# Editing a nanobody against a Streptomyces winged helix-turn-helix protein

The target, a winged helix-turn-helix domain-containing protein from Streptomyces: MAVTEGPAREVDHGSATPVYVQIARFVIEDIESGKLPVGRRIPSESAMKGEFGVARDTARHAVDYLRTEGYVHTVPQRGTFVLDRSAAPKAE

The starting binder, a nanobody (VHH) of 116 residues: EVQLVESGGGLVQPGRSLTLSCAASGFTVSYYHMGWYRQAPGKQRELVAAIFFSRINYADSVKGRFTISRDNAKNSIYLQMNSLRPEDTALYYCAAGYYSDTFDYWGQGTQVTVSS

Predicted starting complex, target first:
């Protein structure tokens, strides 16, 4: 069963899906697969900008999506970290 | 082009089961918030079930009776409806979106009627 025959994990600027959502999905895939376990810091906005060749605002928007969707939380001046999904989503 | 096509609706007796299917084209279901909504005559459309990666949510009225699932190889989602009741009678819609609380694409719906 061939899973990925298309290009490597790259953003598709021609897609109707916003680029920041595409980036966020790659991070979600890493969280779901265990590459980024609970409590792990996700790649910085700068690292995302470099990896995907996108503007800083796009990388920031991807992190905002992850935060809004409950996958991560940001600790000022320390980074953005994977949330414990087993602790159940509740208000902070 | 994005399309969502529901199937599997019909007339069934109370207490019986039915499986709804939603085939998607133009996008990959595993990367979108996918959901089932229903609307009975004279009522507001309501969320029945939603799935996004490993996260699944159900309306309280169907918990324990309905199960949402996803088959990535067929690019489809399903709704297994057990222990059906007359109040489950509705037009059932498949929906897809980028955010958990916003669905941008909708199918035409498939009718489920639960009646003796």
């Amino acid at each position: 069963m061939a899973v990925t025959e298309g290009p490597a994990r790259e953003v598709d600027h021609g897609s109707a899906t916003p680029v920041y959502v595409q980036i966020a999905r790659f991070v979600i895939e890493d969280i779901e697969s265990g590459k980024l376990p609970v409590g792990r810091r996700i790649p910085s906005e700068s690292a995302m900008k470099g990896e995907f060749g996108v503007a800083r605002d796009t990388a920031r928007h991807a992190v905002d999506y992850l935060r809004t969707e409950g996958y991560v939380h940001t600790v000022p001046q320390r980074g953005t970290f994977v949330l414990d999904r087993s602790a159940a989503p509740k208000a902070e | 082009e994005v399309q969502l096509v529901e199937s599997g609706g019909g007339l069934v007796q109370p207490g019986r089961s039915l499986t709804l299917s939603c085939a998607a084209s133009g996008f990959t279901v595993s990367y979108y918030h996918m959901g089932w909504y229903r609307q009975a005559p004279g009522k507001q459309r309501e969320l029945v079930a939603a799935i996004f990666f490993s996260r699944i949510n159900y309306a309280d009225s169907v918990k324990g009776r309905f199960t949402i699932s996803r088959d990535n190889a067929k690019n489809s989602i399903y709704l297994q409806m057990n222990s059906l009741r007359p109040e489950d009678t509705a037009l059932y819609y498949c929906a897809a979106g980028y955010y958990s609380d916003t669905f941008d694409y909708w199918g035409q719906g498939t009718q489920v009627t639960v009646s003796s």

Binding was never measured; every structure and outcome here came from a predictive model.

The site lay mainly on two helical stretches of the target, one carrying Arg25, Ile28, Glu29 and Glu32, the other Tyr65 and Glu69, with Tyr71 just beyond. The nanobody's CDR1 met target Thr17, Arg25 and Glu29, CDR2 covered target Ile28 and Tyr71, and CDR3 lay along target Tyr65. All three loops converged on target Glu69.

Each variant was made from the best nanobody so far, the parent sequence, and compared with it.

## 1. F52L and R55K

In CDR2, Phe52 rested on target Ile28 and Tyr71. Binder Arg55 also lay against that tyrosine, while forming a salt bridge with target Glu69 and a hydrogen bond to its backbone. The variant with leucine and lysine was disfavored by the calculation, and no reliable pose emerged. Hydrophobicity and charge were conserved, so the ring or the guanidinium group may have mattered, but the edits could not be separated.

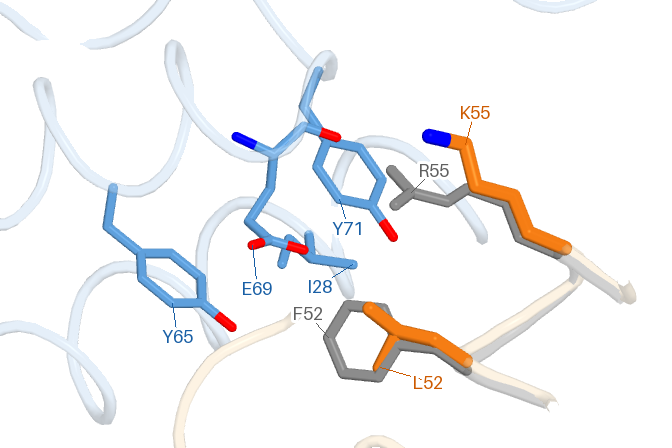
F52L and R55K laid onto the parent's pose near target Ile28, Glu69 and Tyr71, with old side chains gray, new ones orange and target residues blue. Here and below, any dashes link polar atoms that lie close in one sampled model; the text counts only contacts that most of the models share.

## 2. S54G and R55K

The same lysine was paired with glycine in place of binder Ser54, which hydrogen-bonded to target Glu32. Predicted affinity decreased, and the model could not place the nanobody with confidence. Glycine removes a hydroxyl and loosens the backbone, though the lysine could equally have been responsible.

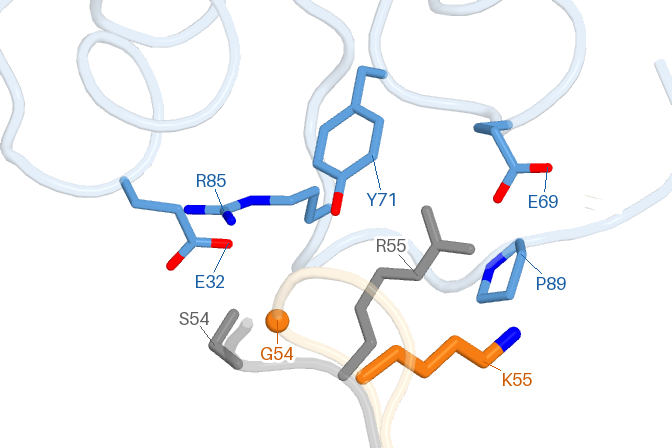
S54G and R55K laid onto the parent's pose near target Glu32, Glu69 and Tyr71.

## 3. Y99W

Tyr99 in CDR3 hydrogen-bonded to target Tyr20 and leaned against target Tyr65 and Glu69. Tryptophan made a poorer predicted binder, with an uncertain pose. The indole is larger and lacks the phenolic hydroxyl, so it may have fitted this spot less well.

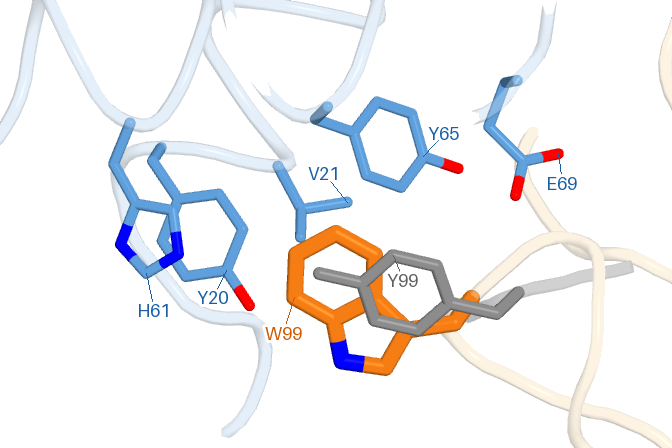
Y99W laid onto the parent's pose near target Tyr20, Tyr65 and Glu69.

## 4. S54N

Binder Ser54, the partner of target Glu32, was now changed alone, to asparagine. The variant was less likely to bind, by the model, and gave no dependable contacts. Asparagine can also donate hydrogen bonds, which suggests that size or geometry mattered as well as polarity.

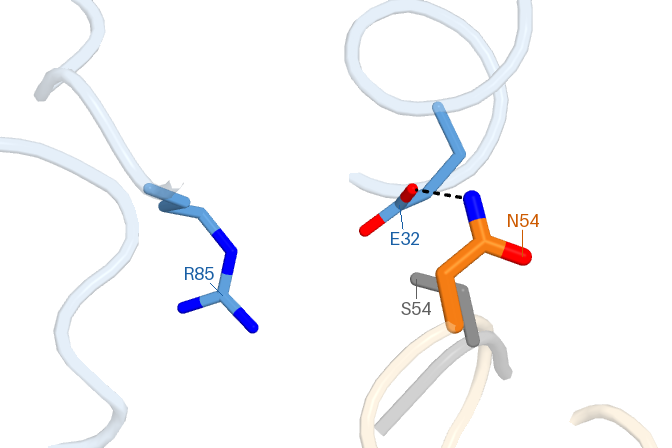
S54N beside target Glu32 and Arg85.

## 5. F53V

Phe53 in CDR2 lay across target Ile28, Glu29 and Glu32. With valine there, the design was inferior by the score, and its placement was unresolved. A short, branched side chain probably could not cover as much of the helix face as the ring had.

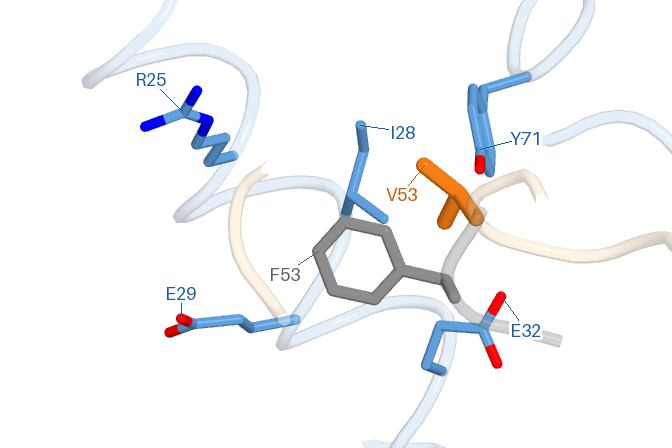
F53V laid onto the parent's pose near target Ile28, Glu29 and Glu32.

## 6. D101T

Asp101 in CDR3 had no consistent contact with the target. On changing it to threonine, predicted affinity increased, and D101T entered the parent sequence. The threonine found no steady partner either, although binder Arg55 gained packing against target Ala87. The contacts did not really explain the gain; removing a negative charge near a glutamate-rich site is one possibility.

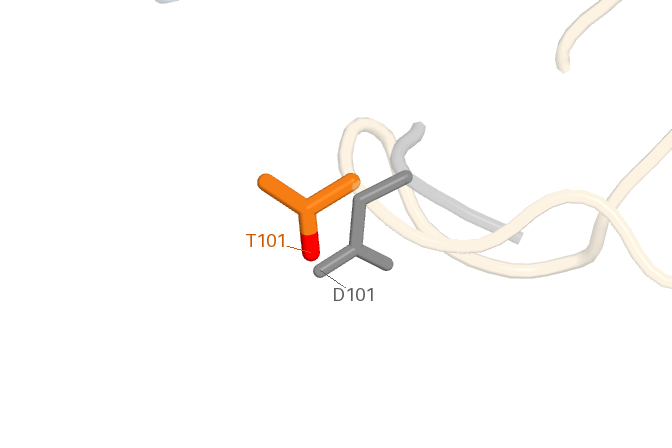
D101T, with no target residue close enough to be drawn.

## 7. H33K and N57W

His33 in CDR1 hydrogen-bonded to target Glu69, while Asn57 in CDR2 only grazed target Ala88, Pro89 and Ala91. Lysine and tryptophan together were strongly disfavored by the calculation, leaving no trustworthy pose. Lysine might have missed the histidine's geometry despite its complementary charge, or tryptophan might have crowded the target's C-terminal tail.

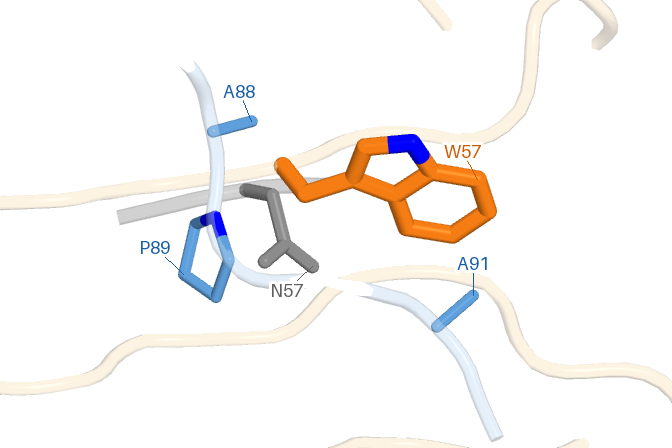
N57W beside target Ala88, Pro89 and Ala91.

## 8. Y98D

Tyr98 in CDR3 hydrogen-bonded to the backbone of target Ala16 and rested on target Pro18, while its own backbone bonded to target Tyr65. Aspartate gave a far poorer predicted binder that the model could not position reliably. Partly burying a carboxylate where a ring had been would plausibly be costly.

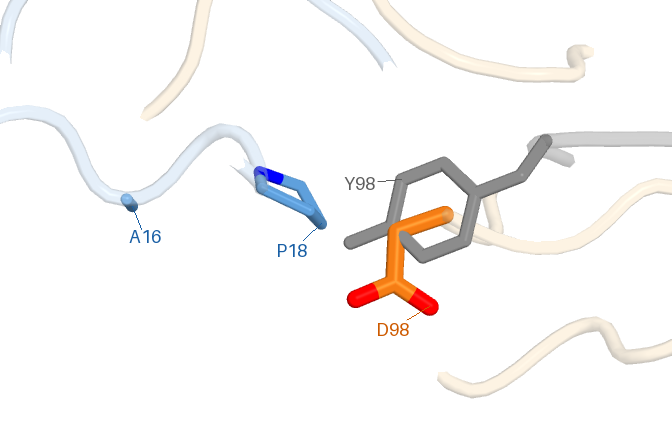
Y98D beside target Ala16 and Pro18.

## 9. S54F

This edit put phenylalanine where binder Ser54 had bonded to target Glu32. Predicted affinity decreased sharply, and no convincing complex formed in the model. The ring cannot replace that hydrogen bond and was probably too bulky for the space.

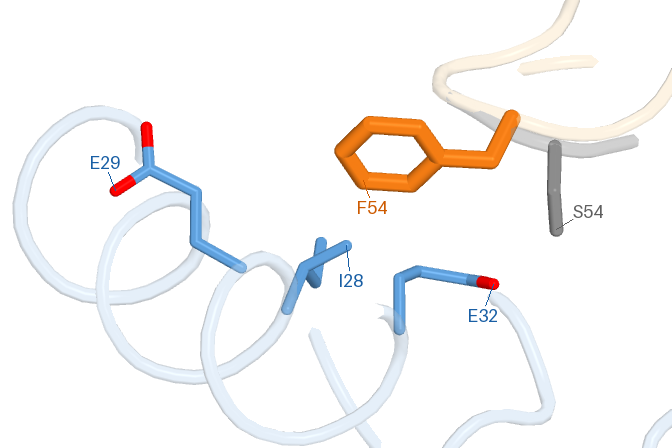
S54F beside target Ile28, Glu29 and Glu32.

## 10. F53A

Binder Phe53, lying over target Ile28, Glu29 and Glu32, was cut back to alanine. The calculation disfavored the variant and left its pose in doubt. As with valine, the likely cause was lost packing surface against the helix.

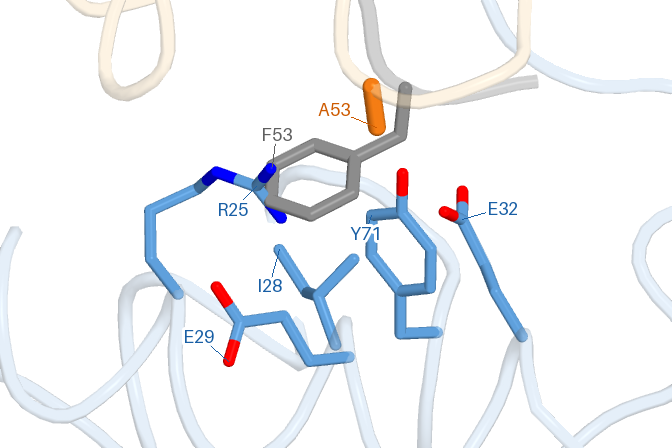
F53A beside target Arg25, Ile28, Glu29 and Glu32.

## 11. Y98V

Valine replaced binder Tyr98, whose side chain reached target Ala16 and Pro18 and whose backbone bonded to target Tyr65. This was a far better predicted binder, and Y98V joined D101T in the parent sequence.

Val98 gave up the tyrosine's side-chain contacts, kept the backbone bond and packed directly against target Tyr65. CDR1 adjusted too. Binder Ser30 now bonded to target Arg25 through both backbone and side chain. Binder Tyr31 lost its hydrogen bonds to target Arg25 and Glu29 and settled against target Thr17, which lost its bond to binder Tyr32. Given the aspartate result, shrinking the residue was evidently not enough; a compact, nonpolar group probably seated the loop better.

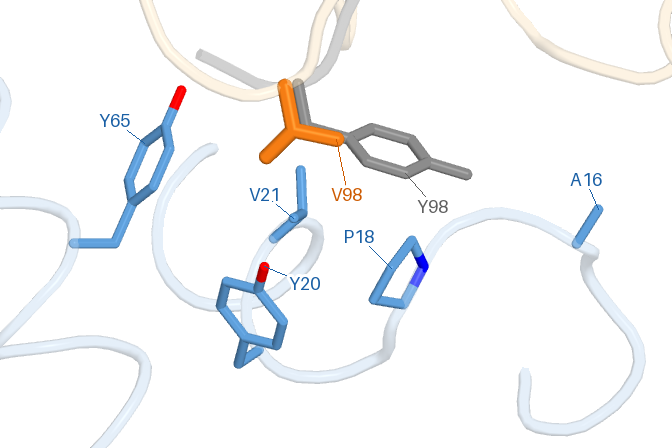
Y98V beside target Ala16, Pro18, Val21 and Tyr65.

## 12. T28P

Thr28 in CDR1 made no lasting target contact. Proline left predicted affinity essentially unchanged and was not carried forward. It brushed target Thr17, to which binder Tyr32 bonded again. Binder Tyr31 picked up target Gln22, and binder Arg55 came near the like-charged target Arg85. These shifts may have been minor or may have offset one another.

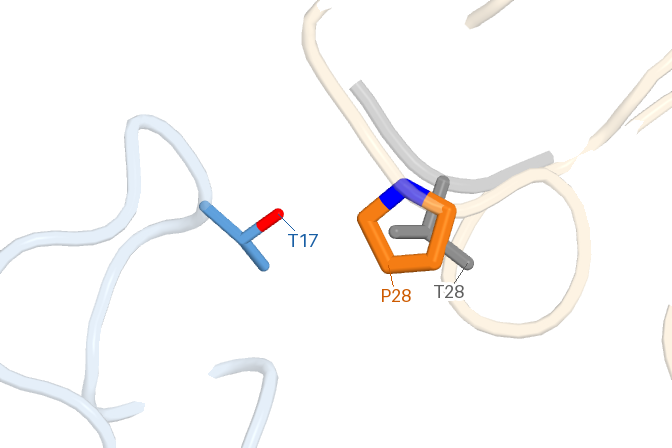
T28P beside target Thr17.

## 13. F52W and R55F

Binder Phe52 sat on target Ile28 and Tyr71, and binder Arg55 now bonded to the backbone of target Glu69 while touching target Tyr71 and Ala88. With tryptophan and phenylalanine, the variant was much less likely to bind, by the model.

Binder Trp52 traded the old packing for a hydrogen bond to target Tyr71, and binder Phe55 lay against target Arg85 instead of the arginine's partners. The side-chain bond from binder Ser30 to target Arg25 also disappeared. Disrupted packing around target Tyr71 was a likely cause, to which either edit could have contributed.

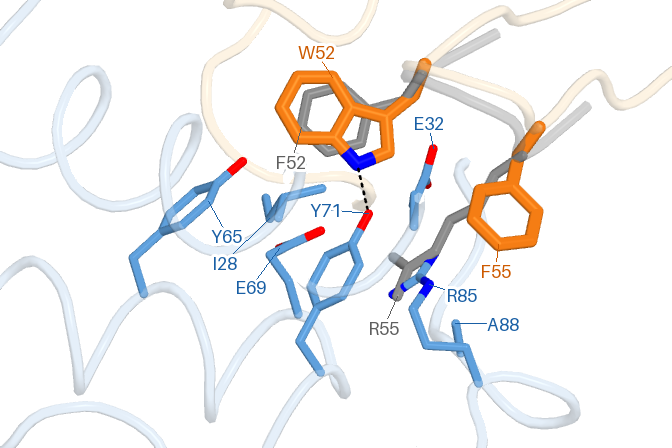
F52W and R55F beside target Ile28, Glu69, Tyr71 and Arg85.

## 14. S54Y and N57Y

By now binder Ser54 bonded to target Glu32 through backbone and side chain, and also to target Arg85. Binder Asn57 skimmed target Lys90 and Ala91. Tyrosines at both positions were far inferior by the score.

Binder Tyr54 bonded to target Arg25 and spread over that helix, while binder Tyr57 had no stable partner. Binder Phe52 left target Ile28 and Tyr71 for Pro89. The ring at position 54 may have displaced CDR2 from its seat despite making new contacts, although that edit was not tested alone.

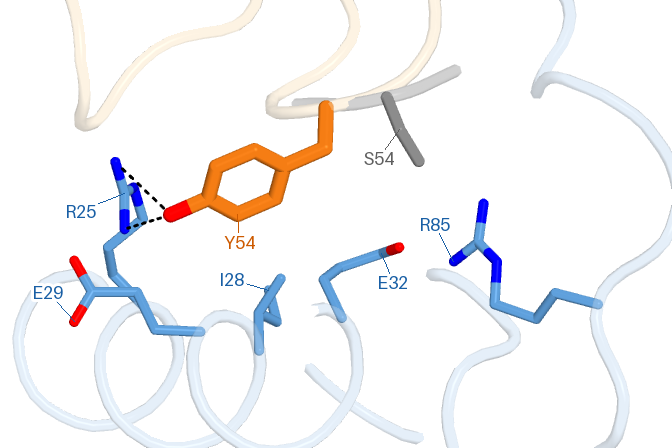
S54Y beside target Arg25, Ile28, Glu29 and Glu32.

## 15. Y31T and R55E

Binder Tyr31 rested on target Thr17 and Arg25, and binder Arg55 engaged target Glu69, Tyr71 and Ala88. With threonine and glutamate, predicted affinity decreased steeply, and the binding mode was undefined. A carboxylate near target Glu69 would be expected to repel it, but losing the CDR1 ring could also have counted.

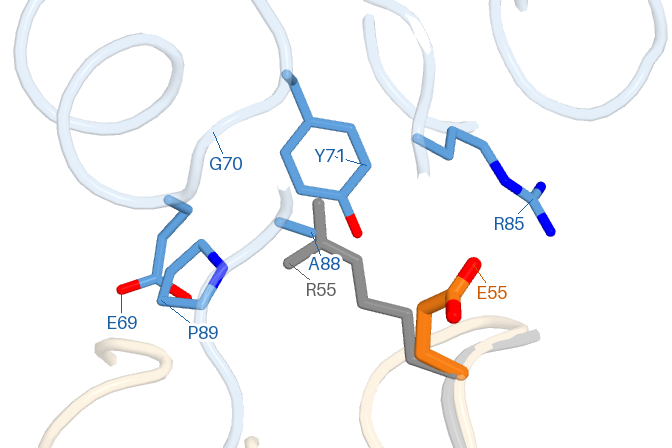
R55E laid onto the parent's pose near target Glu69, Tyr71 and Ala88.

## 16. S54T

Threonine added just a methyl group to binder Ser54, which bonded to target Glu32 and Arg85. The result was a poorer predicted binder. Thr54 kept the side-chain bond to target Glu32 but lost the serine's others. Binder Arg55 lost its bond to the backbone of target Glu69 and approached the positive charge of target Arg85. Even this much extra bulk seemed to disturb the loop.

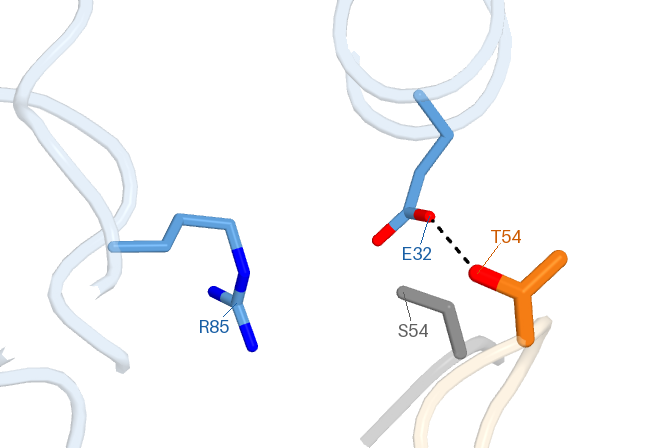
S54T beside target Glu32 and Arg85.

## 17. T102S and F103R

In CDR3, Thr102 had no regular target contact, and Phe103 lay against target Ala91. Serine and arginine were favored by the calculation, and both edits were kept.

Binder Ser102 remained unengaged, and binder Arg103 made only glancing contact with target Ala91 and Glu92. Nearby, however, binder Ser100 gained a backbone-to-backbone hydrogen bond with target Glu92, and binder Thr101 packed against the same residue. The positive charge may have drawn in the acidic end of the target chain, or serine may have let the loop adjust; neither edit was isolated.

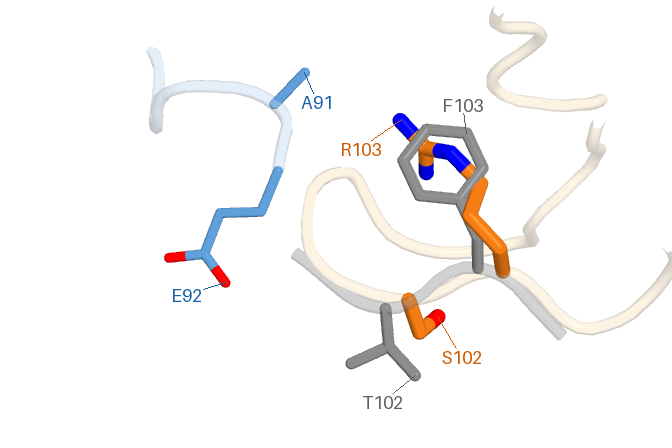
T102S and F103R beside target Ala91 and Glu92.

## The final design and what the target wants

The best design, variant 17, carried Y98V, D101T, T102S and F103R: EVQLVESGGGLVQPGRSLTLSCAASGFTVSYYHMGWYRQAPGKQRELVAAIFFSRINYADSVKGRFTISRDNAKNSIYLQMNSLRPEDTALYYCAAGVYSTSRDYWGQGTQVTVSS

It was a far better predicted binder than the start, with an interface modelled at moderate confidence. All the retained edits lay in CDR3, and framework Tyr37 and Leu47 of the binder also met the target's tail.

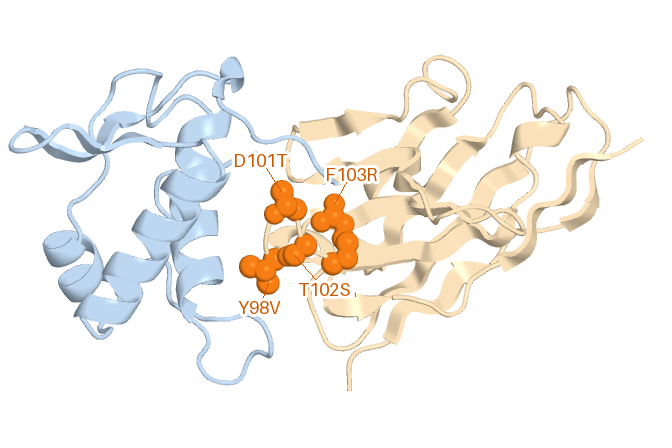
The final complex, with the target pale blue, the binder pale orange and side chains that differ from the start as orange spheres.

The predictions favored leaving the binder's CDR2 intact: aromatic Phe52 and Phe53 over target Ile28, a small hydroxyl-bearing Ser54 at target Glu32, and Arg55 against target Glu69 and Tyr71. The evidence was firmest for binder positions 53 and 54, since 52 and 55 changed only in pairs. That caution also applies to binder Tyr31, on target Arg25, and binder His33, which joined the backbone of binder Ser100 in holding target Glu69.

In CDR3, the predictions favored compact, nonpolar Val98 and aromatic Tyr99 against target Tyr65, with neutral Thr101 and the Ser102 and Arg103 pair toward the target's tail. They argued against small side chains at binder position 53, anything larger than serine at 54, tryptophan at 99, and negative charge at 98, at 101 and possibly at 55.